Substitutions at the interface between a nanobody and a bacterial plasmid stabilization system protein

The target is a bacterial plasmid stabilization system protein: MKYEFHPAALQEYAEAVEFFAQKDRHQDFIDIIESSIFRVISAPERWPVVQGEIRRYLTPKFSYAILYRVFSDRVVIAAVMSCRRDPNYWQDRLES

The starting binder is a nanobody (VHH): EVQLVESGGGLVQPGGSLRLSCAASGFWFLMSQMSWVRQAPGKGLEWIGRISVAGYTAYNPSLKSLVTISRDNSKNTLYLQMNSLRAEDTATYYCAKPPDGDYVVDPTVDGLDYWGQGTTVTVSS

Predicted starting complex, target first:
Amino acid sequence: MKYEFHPAALQEYAEAVEFFAQKDRHQDFIDIIESSIFRVISAPERWPVVQGEIRRYLTPKFSYAILYRVFSDRVVIAAVMSCRRDPNYWQDRLES
Amino acid sequence: EVQLVESGGGLVQPGGSLRLSCAASGFWFLMSQMSWVRQAPGKGLEWIGRISVAGYTAYNPSLKSLVTISRDNSKNTLYLQMNSLRAEDTATYYCAKPPDGDYVVDPTVDGLDYWGQGTTVTVSS
């Protein structure tokens, strides 16, 4: 199993890490995001579909959501989203 | 461009210890999964282990008691600490990584597209 980030999602994740680094909370944030991704890839179809084939996992801390799509050979992370954002801004990311 | 440069290899006696370094540049080291792989003379590639962005490690079960992977994000440097070295640990040691945004979960060398040149460790009395 492998996972990958859509380029925009990777950028969001990196920017969030820098934001939390200013508060000396970035290690905790990285731990939560990474453990959340591992839960997702362990049981990719466990969490609810929110639109089309995109599923949403709510993180237990920091009020973030991981939006992802399951493919036959991988999981693609479509967004690393603060829950205070418009829930639909990511919809175009997985269009080829 | 991605550059990975291993150092710290050399001759060491059986039972000795050695720390290898991998200096990284040309990519966002903080956000990268990093791996160590080795190749003994005349043998295939052997995955040693990996370290995640968060610092969680996974190791080849046959090497787990002998090796420790760490990273120093402030120096863009990956480390491999090896203890209780044996003659069969003689090999060229490589650091490697998948492309940016890609992460490998399985204990494999597959998907590691970027490799250093390697540093040679020789264990002999």
């Amino acid at each position: 199993m492998k996972y990958e980030f859509h380029p925009a999602a990777l950028q969001e994740y990196a920017e969030a890490v820098e934001f939390f680094a200013q508060k000396d909370r970035h290690q905790d944030f990285i731990d939560i995001i990474e453990s959340s991704i591992f839960r997702v890839i362990s049981a990719p179809e466990r969490w609810p579909v929110v639109q089309g084939e995109i599923r949403r996992y709510l993180t237990p801390k920091f009020s973030y959501a991981i939006l992802y799509r399951v493919f036959s050979d991988r999981v693609v992370i479509a967004a690393v989203m603060s829950c205070r954002r418009d829930p639909n801004y990511w919809q175009d990311r997985l269009e080829s | 461009e991605v550059q990975l440069v291993e150092s710290g290899g050399g001759l060491v006696q059986p039972g000795g210890s050695l720390r290898l370094s991998c200096a990284a540049s040309g990519f966002w080291f903080l956000m990268s999964q990093m791996s160590w792989v080795r190749q003994a003379p005349g043998k295939g590639l052997e995955w040693i282990g990996r370290i995640s962005v968060a610092g969680y490690t996974a190791y080849n079960p046959s090497l787990k008691s002998l090796v420790t992977i760490s990273r120093d994000n402030s120096k863009n440097t990956l480390y491999l600490q090896m203890n209780s070295l044996r003659a069969e640990d003689t090999a060229t040691y490589y650091c490697a990584k998948p492309p940016d945004g890609d992460y490998v979960v399985d204990p494999t060398v597959d998907g590691l597209d970027y490799w250093g040149q390697g540093t040679t460790v020789t264990v002999s009395s």

The site has a strand region, where target K2, Y3, E4 and F5 follow the terminal M1, and a helical surface that includes L10, Y13, A14, V17, E18, I30, D31 and E34. The nanobody's CDR3 pairs with the strand through backbone hydrogen bonds, CDR1 lies against the stretch from Y13 to E18, and CDR2 meets the area around I30 and E34. Residues are numbered sequentially along each chain, without an antibody numbering scheme, and all mutations are in the binder. Structures and binding outcomes alike are predictions from a modeled interface, with nothing measured. Each mutant is built on and compared with the baseline, the best design so far.

(1) D106W replaces a CDR3 aspartate that hydrogen-bonds to the backbone of target M1. The mutant is a far poorer predicted binder. It cannot be placed reliably on the target, so its contacts are unknown, but a bulky indole is plausibly a bad substitute for a small hydrogen-bonding group.

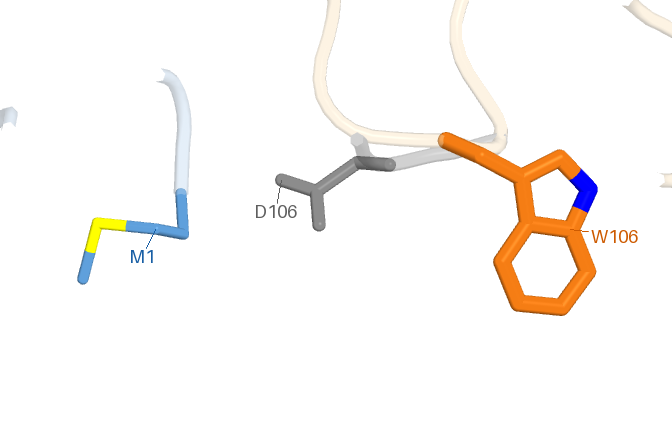
D106W laid onto the earlier design's pose near target M1, with the old side chain in gray, the new one in orange and the target in blue. Dashes in these pictures mark polar contacts in a single prediction; a bond that most other predictions lack is treated as absent in the text.

(2) Y103D changes a CDR3 tyrosine that pairs with the backbone of target Y3 and rests against Y3 and F5. The predicted effect is strongly negative. No dependable binding geometry emerges; a carboxylate probably cannot replace a ring in this aromatic environment.

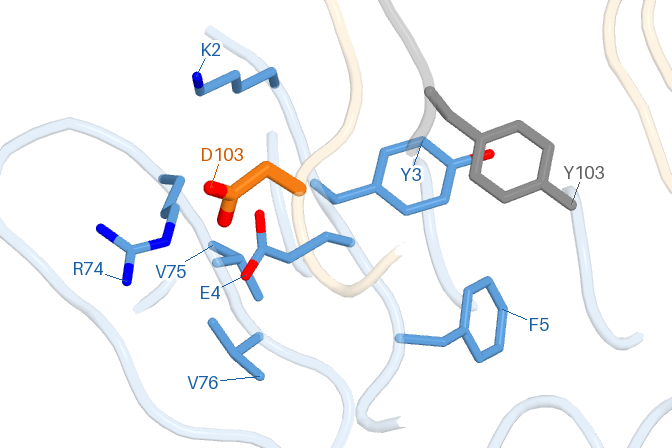
Y103D laid onto the earlier design's pose, with target K2 to F5 and R74 to V76.

(3) D102V alters a CDR3 aspartate lying close to the similarly charged target E4. The mutation is expected to enhance affinity, and it enters the baseline. V102 sits against E4, so the likely gain is relief of charge repulsion, perhaps helped by the added contact.

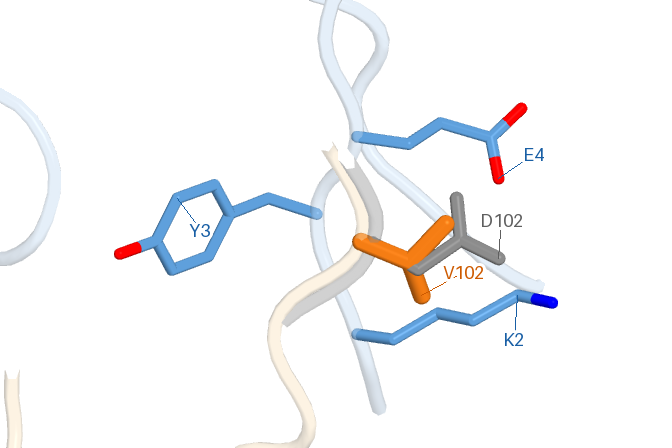
D102V beside target K2, Y3 and E4.

(4) G101Y adds an aromatic side chain to the CDR3 glycine whose backbone bonds to that of target F5. Predicted binding is much poorer, and the glycine stays. Y101 keeps the hydrogen bond and gains no contact. The contacts do not explain the loss, although crowding is possible.

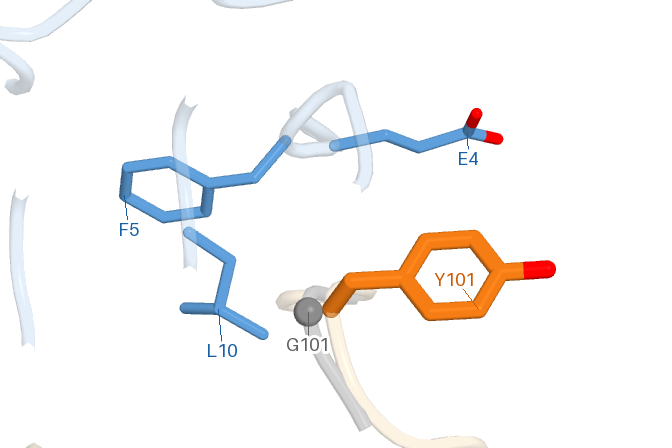
G101Y with target E4, F5 and L10.

(5) G101L puts an aliphatic side chain on the same backbone partner of target F5. This is expected to reduce affinity sharply. The hydrogen bond survives and L101 even reaches target P7 and L10, which suggests that accommodating a side chain costs more than these contacts return.

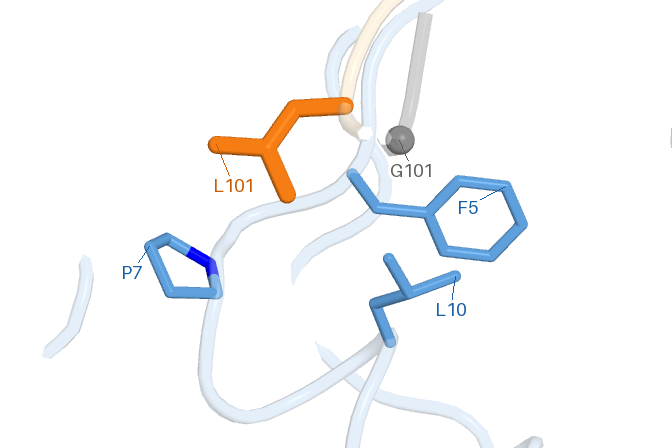
G101L with target F5, P7 and L10.

(6) S52Y/D106L changes a CDR2 serine hydrogen-bonded to target E34, along with the aspartate that bonds to, and now also rests against, target M1. The pair makes a far poorer predicted binder. Y52 lies against target E34 and F38 and binder A54 gains contacts with Q27 and I30, but L106 only grazes M1 and binder V105 loses its backbone bond there. The lost hydrogen bonds probably outweigh the gains, though neither mutation can be blamed individually.

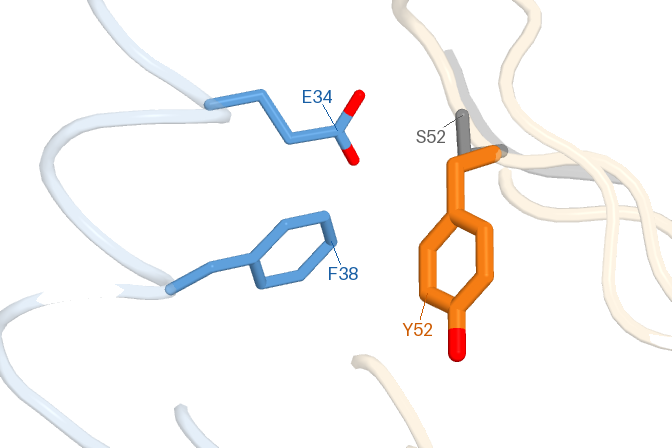
S52Y with target E34 and F38.

(7) G101V introduces a smaller, β-branched residue at the glycine paired with target F5. The predicted effect is large and negative. The model settles on no reliable complex, consistent with a position that needs either the small size or the backbone freedom of glycine.

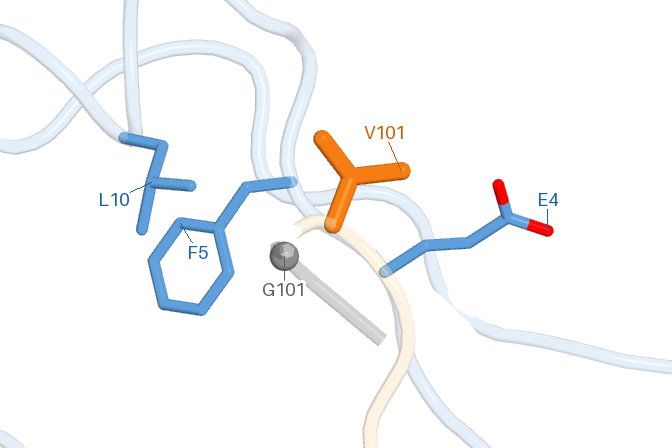
G101V with target E4, F5 and L10.

(8) G101D places a short acidic side chain opposite target F5, where glycine makes its backbone bond. A large reduction in affinity is expected, and the binder's placement is again uncertain. Repulsion from target E4 may contribute, but the loss of glycine itself better accounts for aromatic, aliphatic and acidic replacements all faring so badly.

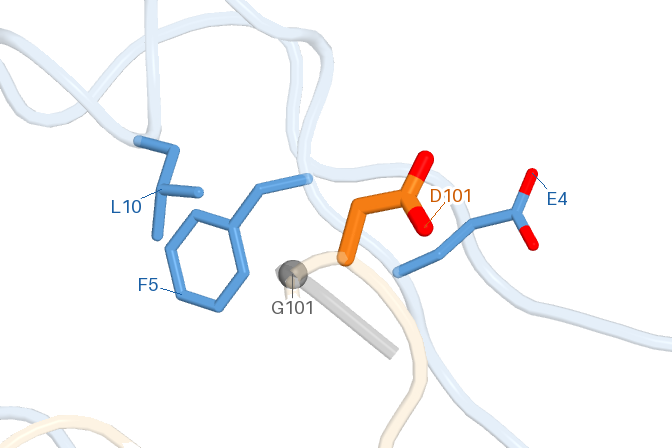
G101D laid onto the earlier design's pose, with target E4, F5 and L10.

(9) V53N makes a polar residue of the CDR2 valine that touches target I30 and bonds through its backbone to E34. Predicted binding is essentially unchanged, and the baseline keeps valine. N53 only skims target Y13, I30 and E34, while binder L30 picks up contact with I30, which may compensate.

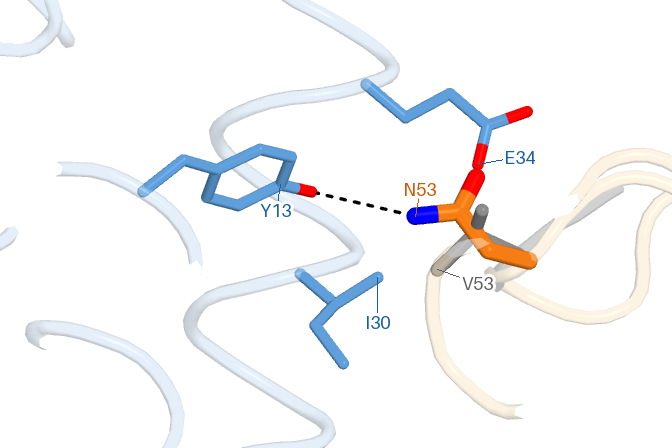
V53N with target Y13, I30 and E34.

(10) A54N enlarges a CDR2 alanine that sits against target E34 and gives it a backbone hydrogen bond. The result is a poorer predicted binder. N54 contacts target I30 and E34 and bonds to D31, but binder positions 52, 53 and 54 all lose their hydrogen bonds to E34, and binder M31 leaves target V17. The new bond apparently cannot repay the disruption around E34.

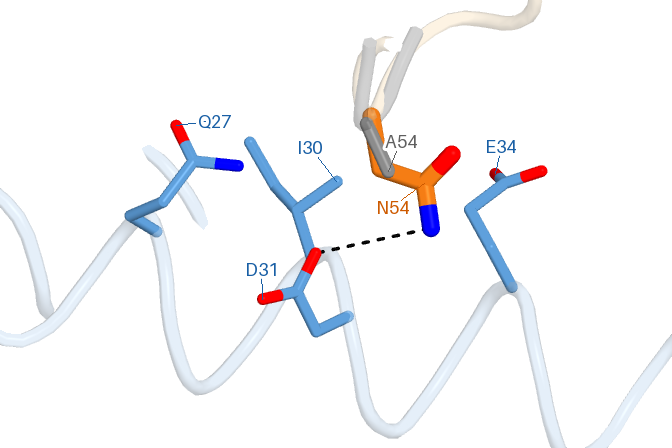
A54N with target Q27, I30, D31 and E34.

(11) M31I exchanges the CDR1 methionine that lies on target Y13 and V17. The predicted effect is positive, and I31 joins V102 in the baseline. The isoleucine contacts target L10, Y13 and A14, while binder W28 gains L10 and Q11 and binder L30 gains V17, although D106 no longer presses against target M1. A compact, branched hydrophobe seems to seat CDR1 better on the helix.

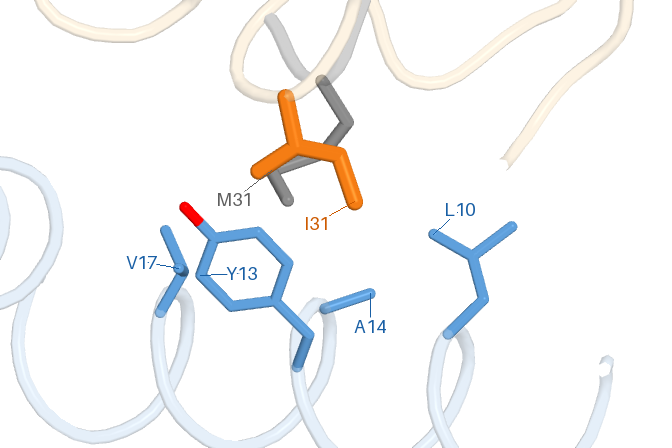
M31I with target L10, Y13, A14 and V17.

(12) Y103V/V105F moves an aromatic ring along CDR3. In the baseline, Y103 contacts target Y3 and F5, V105 contacts M1 and Y3, and both make backbone hydrogen bonds. The exchange is expected to reduce affinity. V103 holds Y3 but loses F5, and F105 spreads over target M1, K2, Y3 and I41 without the backbone bond to M1. Binder D106 also loses its bond to M1, and binder I31 parts from target L10. Broader contact at 105 probably fails to offset these losses, though the two mutations are not separated.

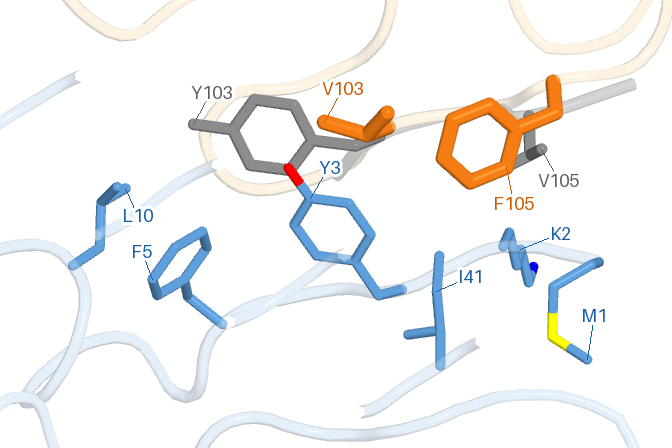
Y103V/V105F with target M1, K2, Y3, F5, L10 and I41.

(13) W28H shrinks the CDR1 tryptophan that covers target L10, Q11 and A14. The predicted effect is neutral, so W28 remains. H28 makes no persistent contact with the target, implying that the tryptophan contributes less than its footprint suggests.

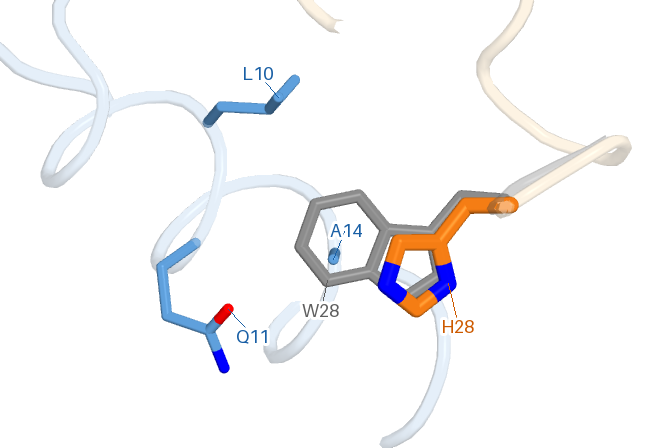
W28H with target L10, Q11 and A14.

(14) I31L/Y56R changes the isoleucine lying against target L10, Y13 and A14, together with a CDR2 tyrosine that just brushes target E34. This mutant is a better predicted binder, and both mutations pass into the baseline. R56 forms a salt bridge with E34, L31 retains Y13 and A14, and binder W28 trades target L10 and Q11 for E18. The charge pairing is a plausible source of the gain, but neither mutation is tested alone.

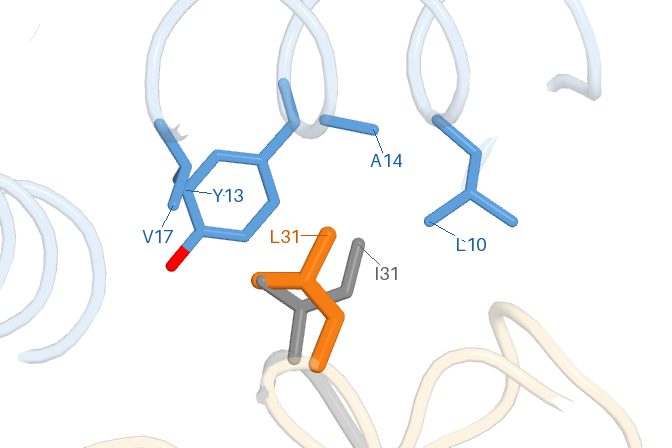
I31L with target L10, Y13, A14 and V17.

(15) L30E puts a charge on the CDR1 leucine that leans on target I30. Affinity is expected to stay about the same, and leucine is kept. E30 makes only glancing contact with target V17, H26 and I30, so this position is probably peripheral.

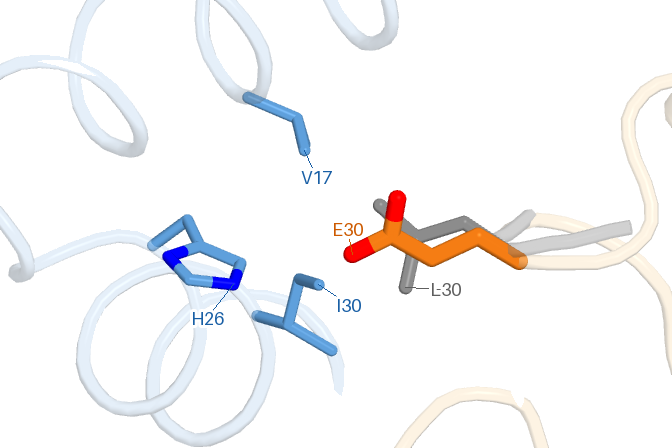
L30E with target V17, H26 and I30.

(16) D100I replaces a CDR3 aspartate in marginal contact with target L10. Predicted binding hardly moves, and the baseline is unchanged. I100 engages L10 no more closely. Removing an acid from CDR3 thus appears to help where it faces a like charge, as at 102, and not as a general rule.

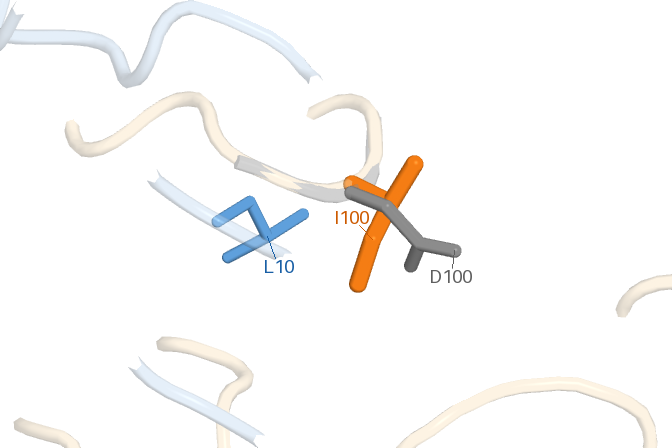
D100I with target L10.

(17) L31F/A54L enlarges both the leucine on target Y13 and A14 and the alanine that now touches target D31 as well as its hydrogen-bond partner E34. Together they have a strongly negative predicted effect. F31 adds target V17, while L54 meets I30 and D31 but loses E34. Binder W28 and L30 also lose target E18 and I30, respectively. The extra bulk may displace both loops, although the share of each mutation is unknown.

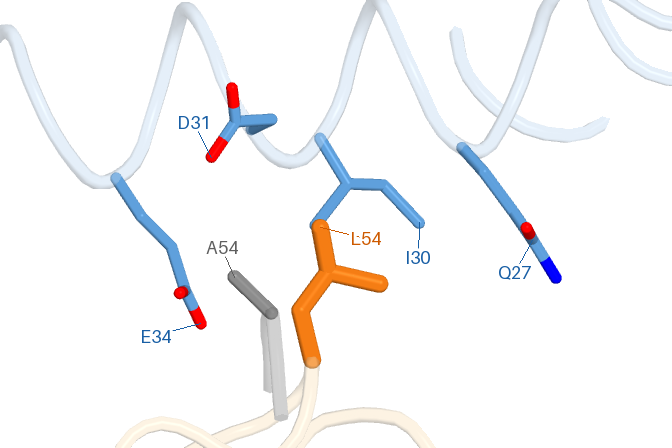
A54L with target Q27, I30, D31 and E34.

(18) A54I changes only that alanine, seated against target D31 and E34. The mutant is a much poorer predicted binder. I54 touches target I30, D31 and E34, yet the hydrogen bonds from binder positions 52, 53 and 54 to E34 disappear, and V53 shifts from I30 onto E34. As with asparagine, a larger side chain seems to push CDR2 out of its bonding arrangement.

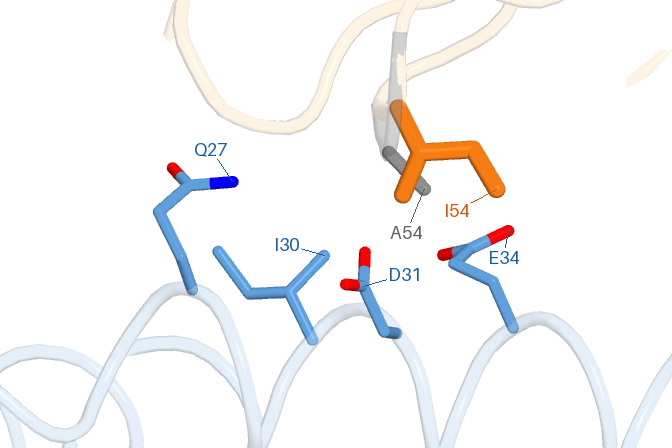
A54I with target Q27, I30, D31 and E34.

The best design of the series carries M31L/Y56R/D102V and is a far better predicted binder than the start, with a confidently modeled interface: EVQLVESGGGLVQPGGSLRLSCAASGFWFLLSQMSWVRQAPGKGLEWIGRISVAGRTAYNPSLKSLVTISRDNSKNTLYLQMNSLRAEDTATYYCAKPPDGVYVVDPTVDGLDYWGQGTTVTVSS

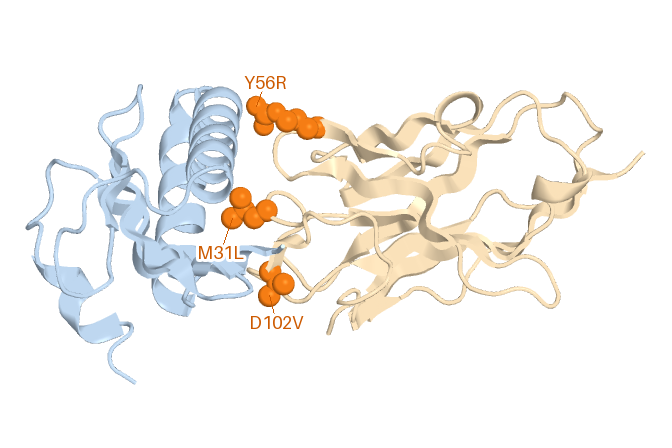
The final complex, with the target in pale blue, the binder in pale orange and the side chains of M31L/Y56R/D102V as orange spheres.

The predictions favor a binder that preserves hydrogen bonding both to the target's terminal strand and to its E34. Along the strand, CDR3 does best with glycine at 101, an aromatic residue at 103 against target Y3 and F5, and V105 and D106 holding target M1. At 102, a neutral valine is preferred to an acid beside target E4. Around E34, the favored CDR2 combines S52, the backbones of 53 and 54, a side chain as small as alanine at 54, and probably a positive charge at 56. In CDR1, a medium-sized, branched hydrophobe at 31 suits target Y13 and A14.

Binder positions 28, 30, 53 and 100 each tolerate the one replacement examined. The predictions argue against a side chain at 101, added bulk at 54, loss of the ring at 103 and a large hydrophobe at 106. More generally, they disfavor extra side-chain contact bought at the expense of the hydrogen bonds to target M1 and E34.